# Shaping a minibinder against an SgcJ/EcaC family oxidoreductase

A tryptophan sits on a loop of our target, an SgcJ/EcaC family oxidoreductase from Streptomyces antibioticus. Around it, a helix, several strands and neighboring loops make up the site for a 67-residue minibinder.

Here is the target: MNIDTADIKAIEAIVATAERTQRAKDAEGFLALFHPDALWTTAHGKVLIGFDAIAEFTRTVLPAANWDGDVTYEAIHIEFLRPDVAAVKIRQIYHATEGDSEGSPLYVMTKQADGTWLLHAGQNTEVRV

And here is the starting binder: SERRRRIRRIAEHLVQLAYELLPDTERGEEAAREFLDEYGPDIYPNVSEEVLAEVYEEAMKIFRERQ

This is the structural model for those sequences.
Amino acid sequence: MNIDTADIKAIEAIVATAERTQRAKDAEGFLALFHPDALWTTAHGKVLIGFDAIAEFTRTVLPAANWDGDVTYEAIHIEFLRPDVAAVKIRQIYHATEGDSEGSPLYVMTKQADGTWLLHAGQNTEVRV
Amino acid sequence: SERRRRIRRIAEHLVQLAYELLPDTERGEEAAREFLDEYGPDIYPNVSEEVLAEVYEEAMKIFRERQ
């Protein structure tokens, strides 16, 4: 399987956009990354099936979220399962006066017919100290 | 104390959110508790479960005082 550098860049751009929109608490910017049939589970076990459920939850939580420091997302590893399917391990850090919160999600991204990549699944896990 | 003041500030924020997002007909104590249970952990991911439990109790106290 030949890995296309453009696809790696696109996947990294999705991670960077997710970081930026989460830092800015920008619900619509974050939601624009999602596949309509996406499957999502938050770090605290909230299961969200399909775009409508993800959007309702995100529009409620993200603008109201109380982190007050930086937000960093790092793509630790990108694994192409197929030319158009990638599994991506992310390290998330949310900084706040109350302390840092760390997540260790697995994102699954899919390449659409027009060449764009979308978040198709996400399973997050809170990292405990 | 500083800890108790933080708990109250978070509780007031959550109560305000429930008032803004819940329909007028659902602003009772039960609906407010369900809202906090549903969204609280993800709104405040940096707050421990122990502290969040205290926040919930303070929020319910505020709801009762405003009814």

Every structure and outcome we will see is a computational estimate, and none has been measured.

At the start, the binder's second helix lays Tyr39, Asp42 and Ile43 against a target helix bearing Phe57, Val61 and Ala64. The binder loop that follows reaches the target's Asn66, Trp67 and Gly99. We compare each new design with the best so far, which I call the working design.

## P41D

Within the binder, P41D decreases the predicted affinity for the target. Pro41, in the second helix, rests against the target's His44. With aspartate there, no reliable binding pose emerges. One possibility is that another negative charge sits poorly beside the binder's Glu38 and Asp42. We keep proline.

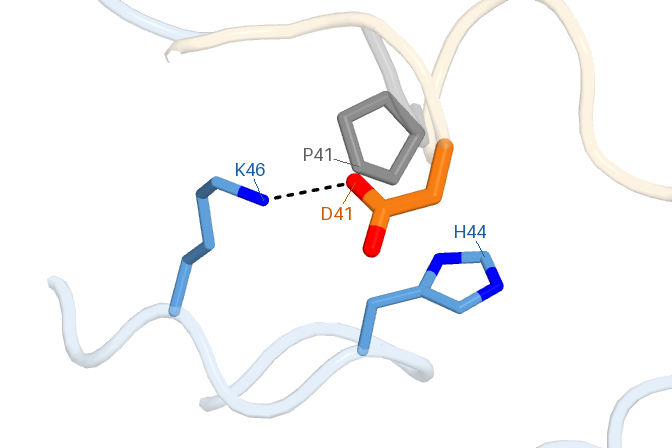
P41D near the target's His44 and Lys46, with the old side chain gray, the new one orange and target residues blue. Dashes in these pictures mark polar contacts in a single prediction; the text follows the consensus of the predictions, so the two can differ.

## E38N

E38N is predicted to outperform the working design. In the second helix, Glu38 forms a salt bridge with the target's Lys46; the shorter, neutral asparagine makes a hydrogen bond instead. The binder's Asn46 also gains a hydrogen bond to the target's Asn66. A salt bridge, it seems, is not automatically the better contact. We carry E38N forward.

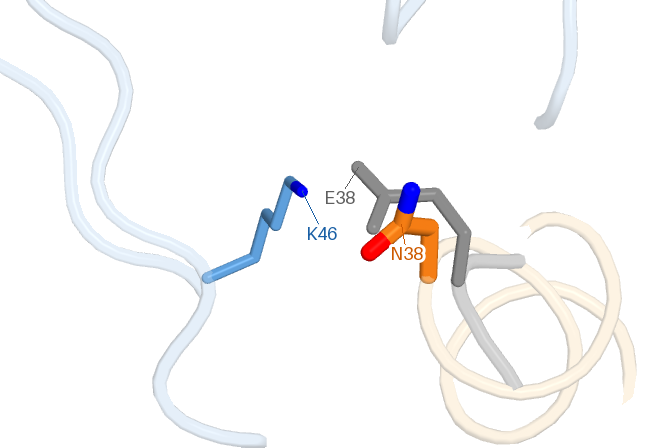
E38N beside the target's Lys46.

## Y44Q

Modeling suggests that, upon Y44Q, the binder loses much of its affinity. Tyr44, in the binder's loop, lies against the target's Asn66, and with glutamine the complex has no dependable pose. The flat ring may offer a surface that a flexible amide cannot. Tyrosine stays.

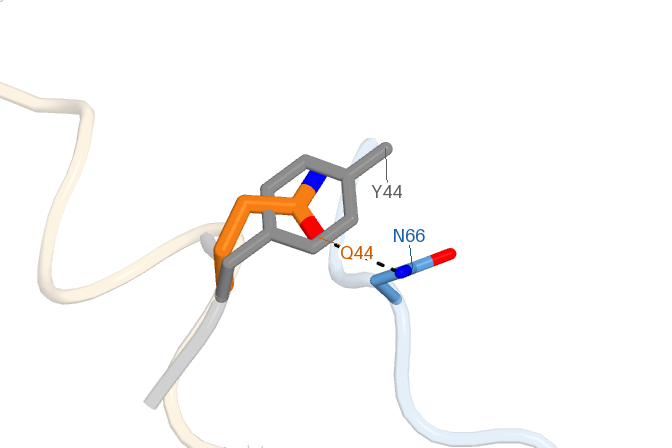
Y44Q beside the target's Asn66.

## N38E/I43F

Carrying N38E/I43F, the binder forms a far weaker predicted interaction than the working design, with no convincing pose. Asn38 loses its neutral hydrogen-bonding group. Ile43, which fits against the target's Val61 and Ala64 while its backbone bonds to Asn66, becomes a ring that may be too bulky. We cannot separate the two effects, and keep neither replacement.

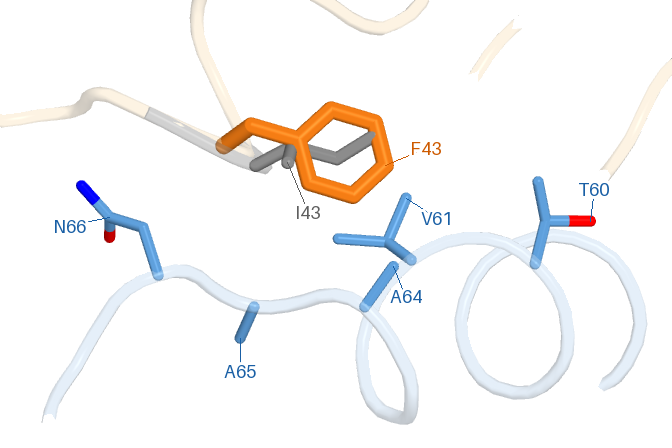
I43F with the target's Thr60, Val61, Ala64, Ala65 and Asn66.

## F35Y/N38R/V47A

For F35Y/N38R/V47A, the predicted affinity declines sharply. The binder's Phe35 and Val47 only graze the target's Thr60 and Glu98, respectively, while Asn38 bonds to Lys46. Arginine might repel that lysine, but with three changes and no settled pose, this is conjecture. We set all three aside.

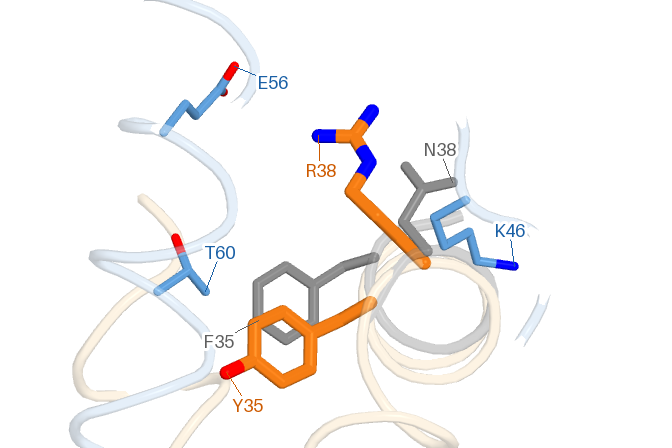
N38R and F35Y with the target's Lys46, Glu56 and Thr60.

## N38K/Y39M/Y44H

The N38K/Y39M/Y44H replacements greatly decrease the computed affinity, and no trustworthy pose remains. A positive charge again replaces the partner of the target's Lys46. The binder also gives up two tyrosines: Tyr39, which covers the target's Phe57, Thr60 and Val61, and Tyr44, against Asn66. Any of these could matter, and the working design stands.

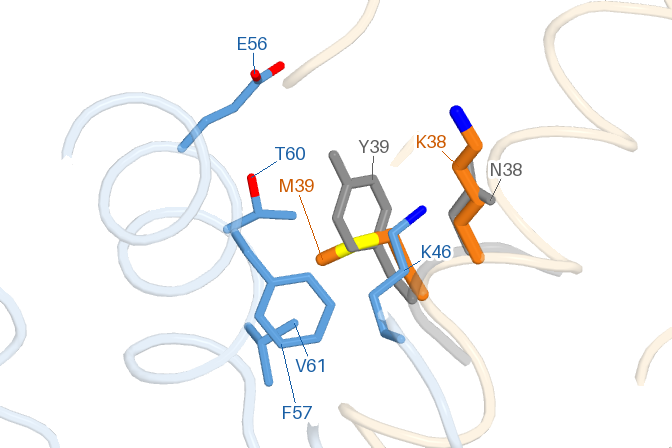
Y39M and N38K, laid onto the earlier design's pose, with the target's Lys46, Glu56, Phe57, Thr60 and Val61.

## L21I/D42E/Y44R

L21I/D42E/Y44R is predicted to underperform the working design by a wide margin, leaving the pose unresolved. Leu21, in the first helix, only brushes the target's Thr60. Asp42, however, hydrogen-bonds to the target's Thr42 and His44 and nestles against Phe57 and Val61, where glutamate may be too long. Tyr44 is lost too, so the cause is uncertain. Nothing carries forward.

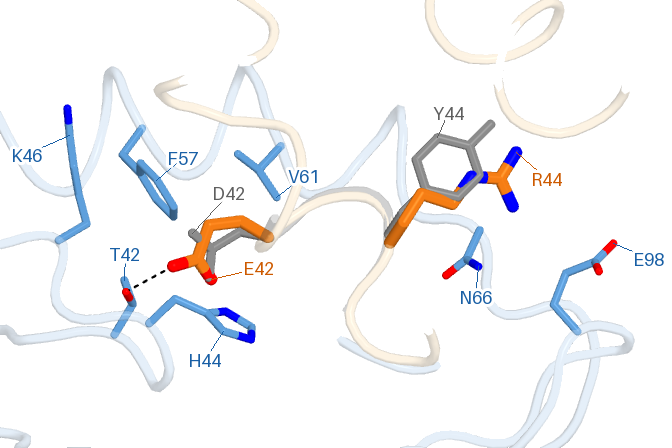
D42E and Y44R with the target's Thr42, His44, Lys46, Phe57, Val61, Asn66 and Glu98.

## H13R/L21H

Upon H13R/L21H, the modeled binder gains affinity. Both positions lie in the first helix. His13 rests on the target's Ala64, whereas the longer arginine donates a hydrogen bond to its backbone. His21 packs against the target's Thr60, which leucine scarcely reached, and the binder's Tyr39 gains a hydrogen bond to the target's Glu56. We keep the pair, without knowing each one's share.

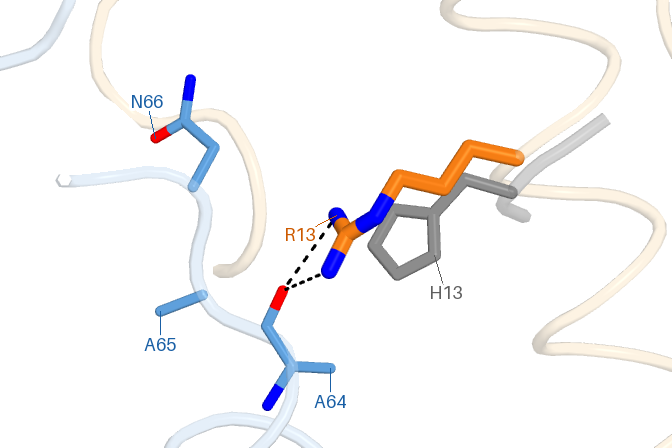
H13R with the target's Ala64, Ala65 and Asn66.

## Y39N

With Y39N, the predicted interaction is weaker than the working design's. Tyrosine spans the target's Phe57, Thr60 and Val61 and bonds to Glu56; asparagine retains only Val61. This largely nonpolar patch probably needs a broad side chain to cover it, so Tyr39 remains.

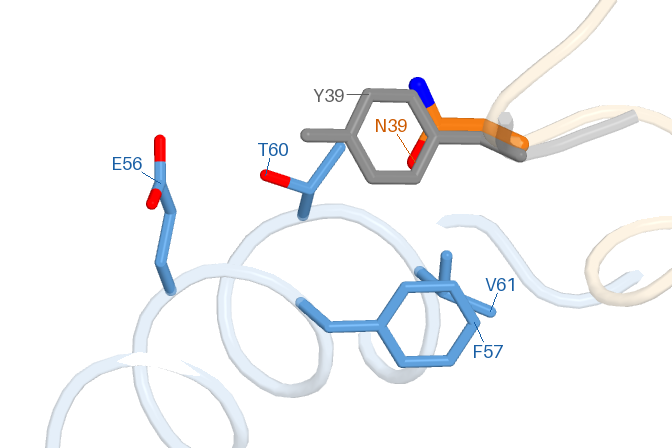
Y39N with the target's Glu56, Phe57, Thr60 and Val61.

## P45T

For P45T, the computed affinity declines. Pro45, in the binder's loop, sits against the target's Trp67 and Ser101. Threonine keeps Trp67 but trades Ser101 for packing and a hydrogen bond with the target's His44. Meanwhile, the binder's Asp42 loses its bond to that histidine, and Tyr39 its bond to Glu56. The exchange appears unfavorable, and proline stays.

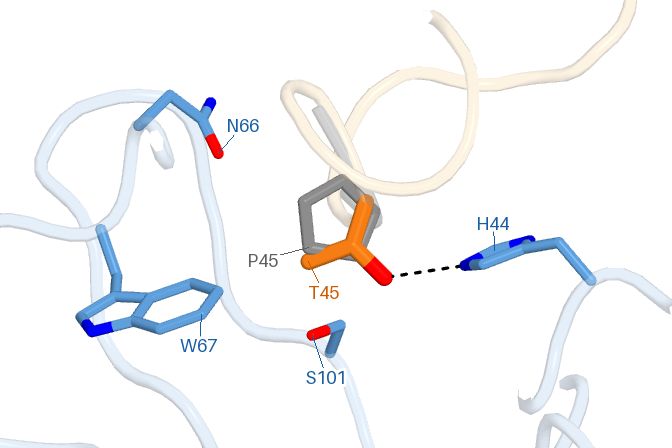
P45T with the target's His44, Asn66, Trp67 and Ser101.

## R13Q/P45L

R13Q/P45L markedly decreases the binder's predicted affinity. Leu45 adds packing on the target's Tyr94 and a backbone hydrogen bond to Asn66, and the binder's Pro41 and Val47 pick up contacts too. But Gln13 loses arginine's bond to the target's Ala64, and the binder's Tyr44 and Asn46 give up their packing and hydrogen bond with Asn66. Those losses may outweigh the gains. We drop the pair.

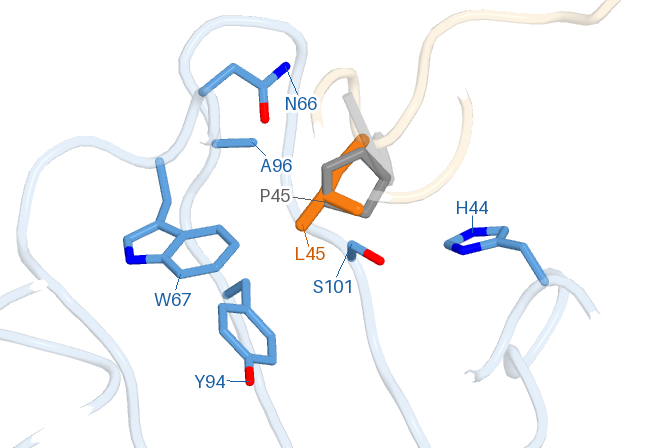
P45L with the target's His44, Asn66, Trp67, Tyr94, Ala96 and Ser101.

## P45N

P45N is predicted to roughly match the working design. Asparagine stays against the target's Trp67 and hydrogen-bonds to Ser101, where proline simply packs. The binder's Arg6 gains a bond to the backbone of the target's Glu98, while Asp42 loses its bond to His44. The changes seem to cancel, so we retain proline.

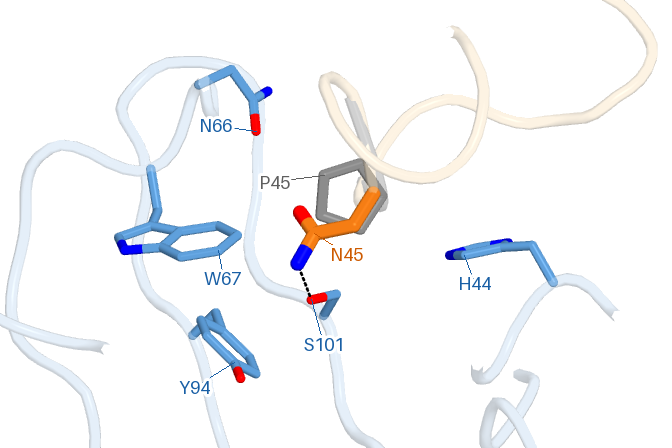
P45N with the target's His44, Asn66, Trp67, Tyr94 and Ser101.

## E2A/R13H/H21Y

Modeling suggests a large loss of affinity upon E2A/R13H/H21Y. The binder's position 2 has no lasting target contact either way. Tyr21 keeps the packing on the target's Thr60 and adds a bond to Glu56, but His13 hardly reaches Ala64. Both designs that remove Arg13 fare badly, which suggests its backbone bond matters, though neither isolates it. The working design is unchanged.

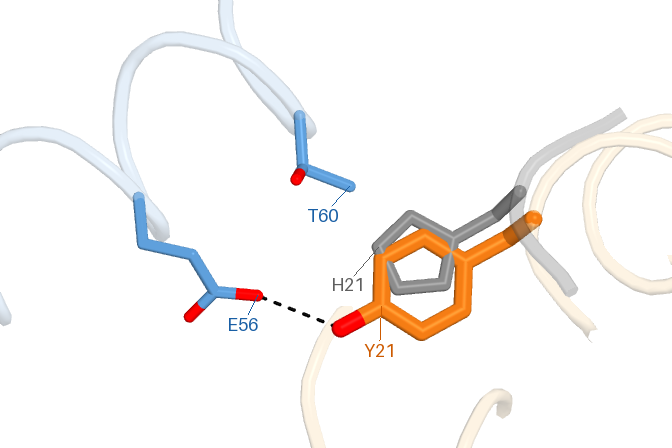
H21Y with the target's Glu56 and Thr60.

## P41D in the current background

Carrying P41D, the binder now forms a stronger predicted interaction than the working design. Aspartate keeps proline's contact with the target's His44 and adds a salt bridge to Lys46. The binder's Asp42 also pairs with that lysine, and the backbones of Asp37 and Asn38 bond to it. In exchange, Asn38's earlier bond to Lys46, Tyr39's bond to Glu56 and Asp42's packing on the target's Thr42 disappear.

Why the reversal from our first design? Glu38 is gone and may have competed for the lysine, although positions 13 and 21 have changed too. We adopt P41D.

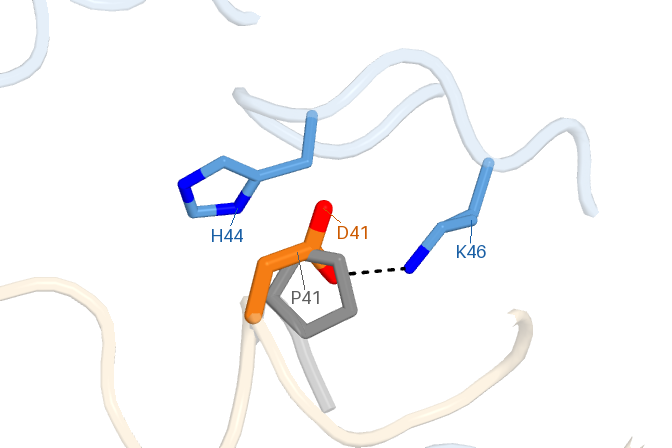
P41D with the target's His44 and Lys46.

## R9G/N38P/D41G

For R9G/N38P/D41G, the predicted affinity falls steeply, and no credible pose is found. The glycines remove two salt bridges, from Arg9 to the target's Glu98 and from Asp41 to its Lys46. Proline may distort the backbone at position 38, which also holds that lysine. Glycine and proline can both unsettle helices, so we cannot assign blame. None is kept.

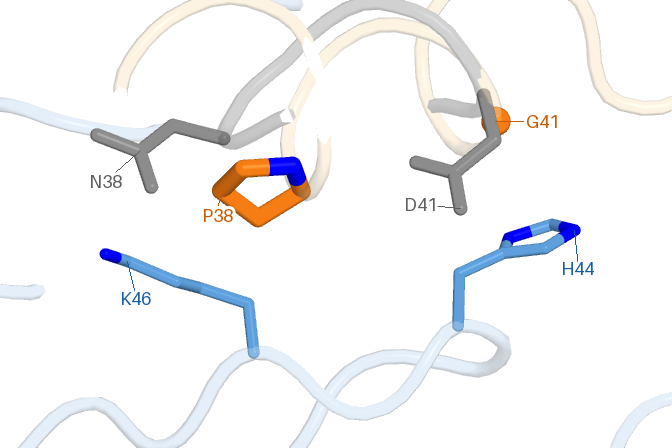
N38P and D41G with the target's His44 and Lys46.

## N38E

On its own, N38E greatly decreases the computed affinity. Asn38's backbone bonds to the target's Lys46, whereas glutamate only skims Lys46 and Phe57. The binder's Asp37 and Asp41 lose their bonds to the lysine as well. An extra acid plausibly disrupts this already negative cluster, consistent with the earlier benefit of E38N. Asparagine stays.

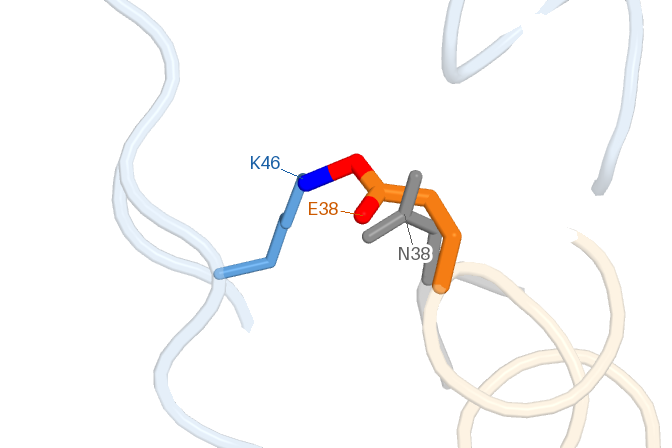
N38E beside the target's Lys46.

## D41L

D41L is predicted to fall far short of the working design. Leucine still touches the target's His44 but cannot pair with Lys46, and the binder's Asn38 and Asp42 lose their bonds to that lysine too. In this background, Asp41 appears to hold the network together, and we keep it.

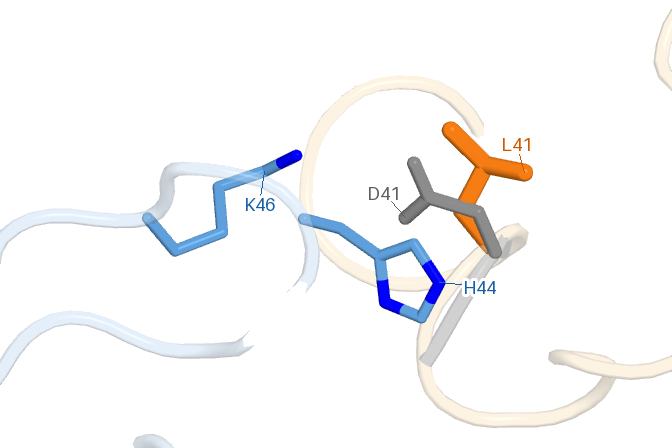
D41L with the target's His44 and Lys46.

## R27P/P45L/N46T

Upon R27P/P45L/N46T, the modeled binder gains affinity. Loop position 27 stays out of steady contact with the target. Leu45 keeps proline's contacts with the target's Trp67 and Ser101, adding Tyr94 and a backbone bond to Asn66. The binder's Thr46 preserves asparagine's hold on the target's Gly99, gives up packing on Glu98, bonds to Asn66, and fits against Tyr94, Ala96, Asp100 and Ser101.

The loop seems to fill this surface more fully, and unlike the earlier leucine design, this one retains Arg13. We carry all three replacements forward without crediting any one alone.

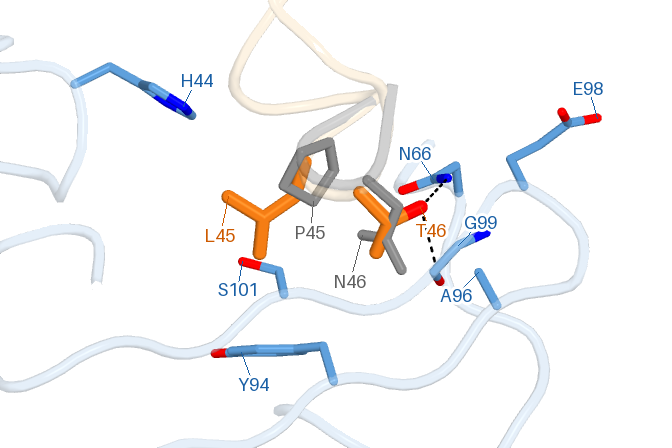
N46T and P45L with the target's His44, Asn66, Tyr94, Ala96, Glu98, Gly99 and Ser101.

## What this target asks of a binder

That design is our best overall, combining H13R/L21H/R27P/E38N/P41D/P45L/N46T. It is predicted to bind far better than the start, with a confidently modeled interface.

Its sequence is: SERRRRIRRIAERLVQLAYEHLPDTEPGEEAAREFLDNYGDDIYLTVSEEVLAEVYEEAMKIFRERQ

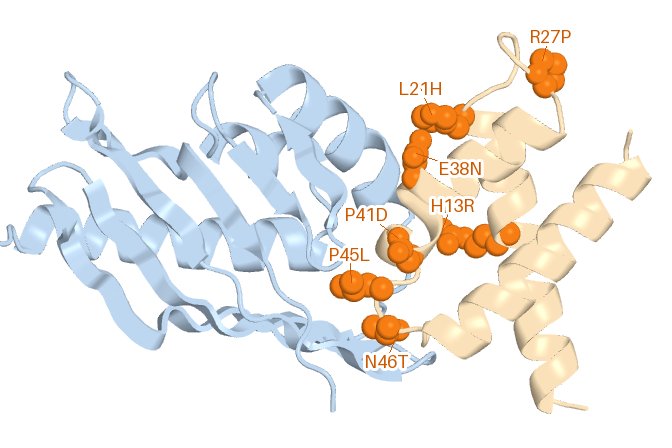
The final complex, with the target pale blue, the binder pale orange and side chains that differ from the start as orange spheres.

Around the target's Lys46 and His44, the predictions favor aspartates at binder positions 41 and 42, with neutral asparagine at 38. Along the target's helix, they favor broad Tyr39 over Phe57, Thr60 and Val61, and Ile43 beside Val61 and Ala64. The binder's first helix contributes His21 against Thr60, Arg13 reaching the backbone of Ala64, and Arg6 pairing with Glu98.

In the binder's loop, they favor aromatic Tyr44 against the target's Asn66, followed by nonpolar Leu45 and compact, polar Thr46, which together cover Trp67, Tyr94 and Gly99. Support for Arg13, His21, Asp42, Ile43, Leu45 and Thr46 comes from contacts and combined replacements, so their individual roles are less certain.

The predictions argue against glutamate at binder position 38, a small amide at 39, glutamine at 44, threonine at 45, and leucine in place of Asp41. They also favor judging each replacement in context, since the same aspartate at 41 lowers predicted affinity in one background and raises it in another.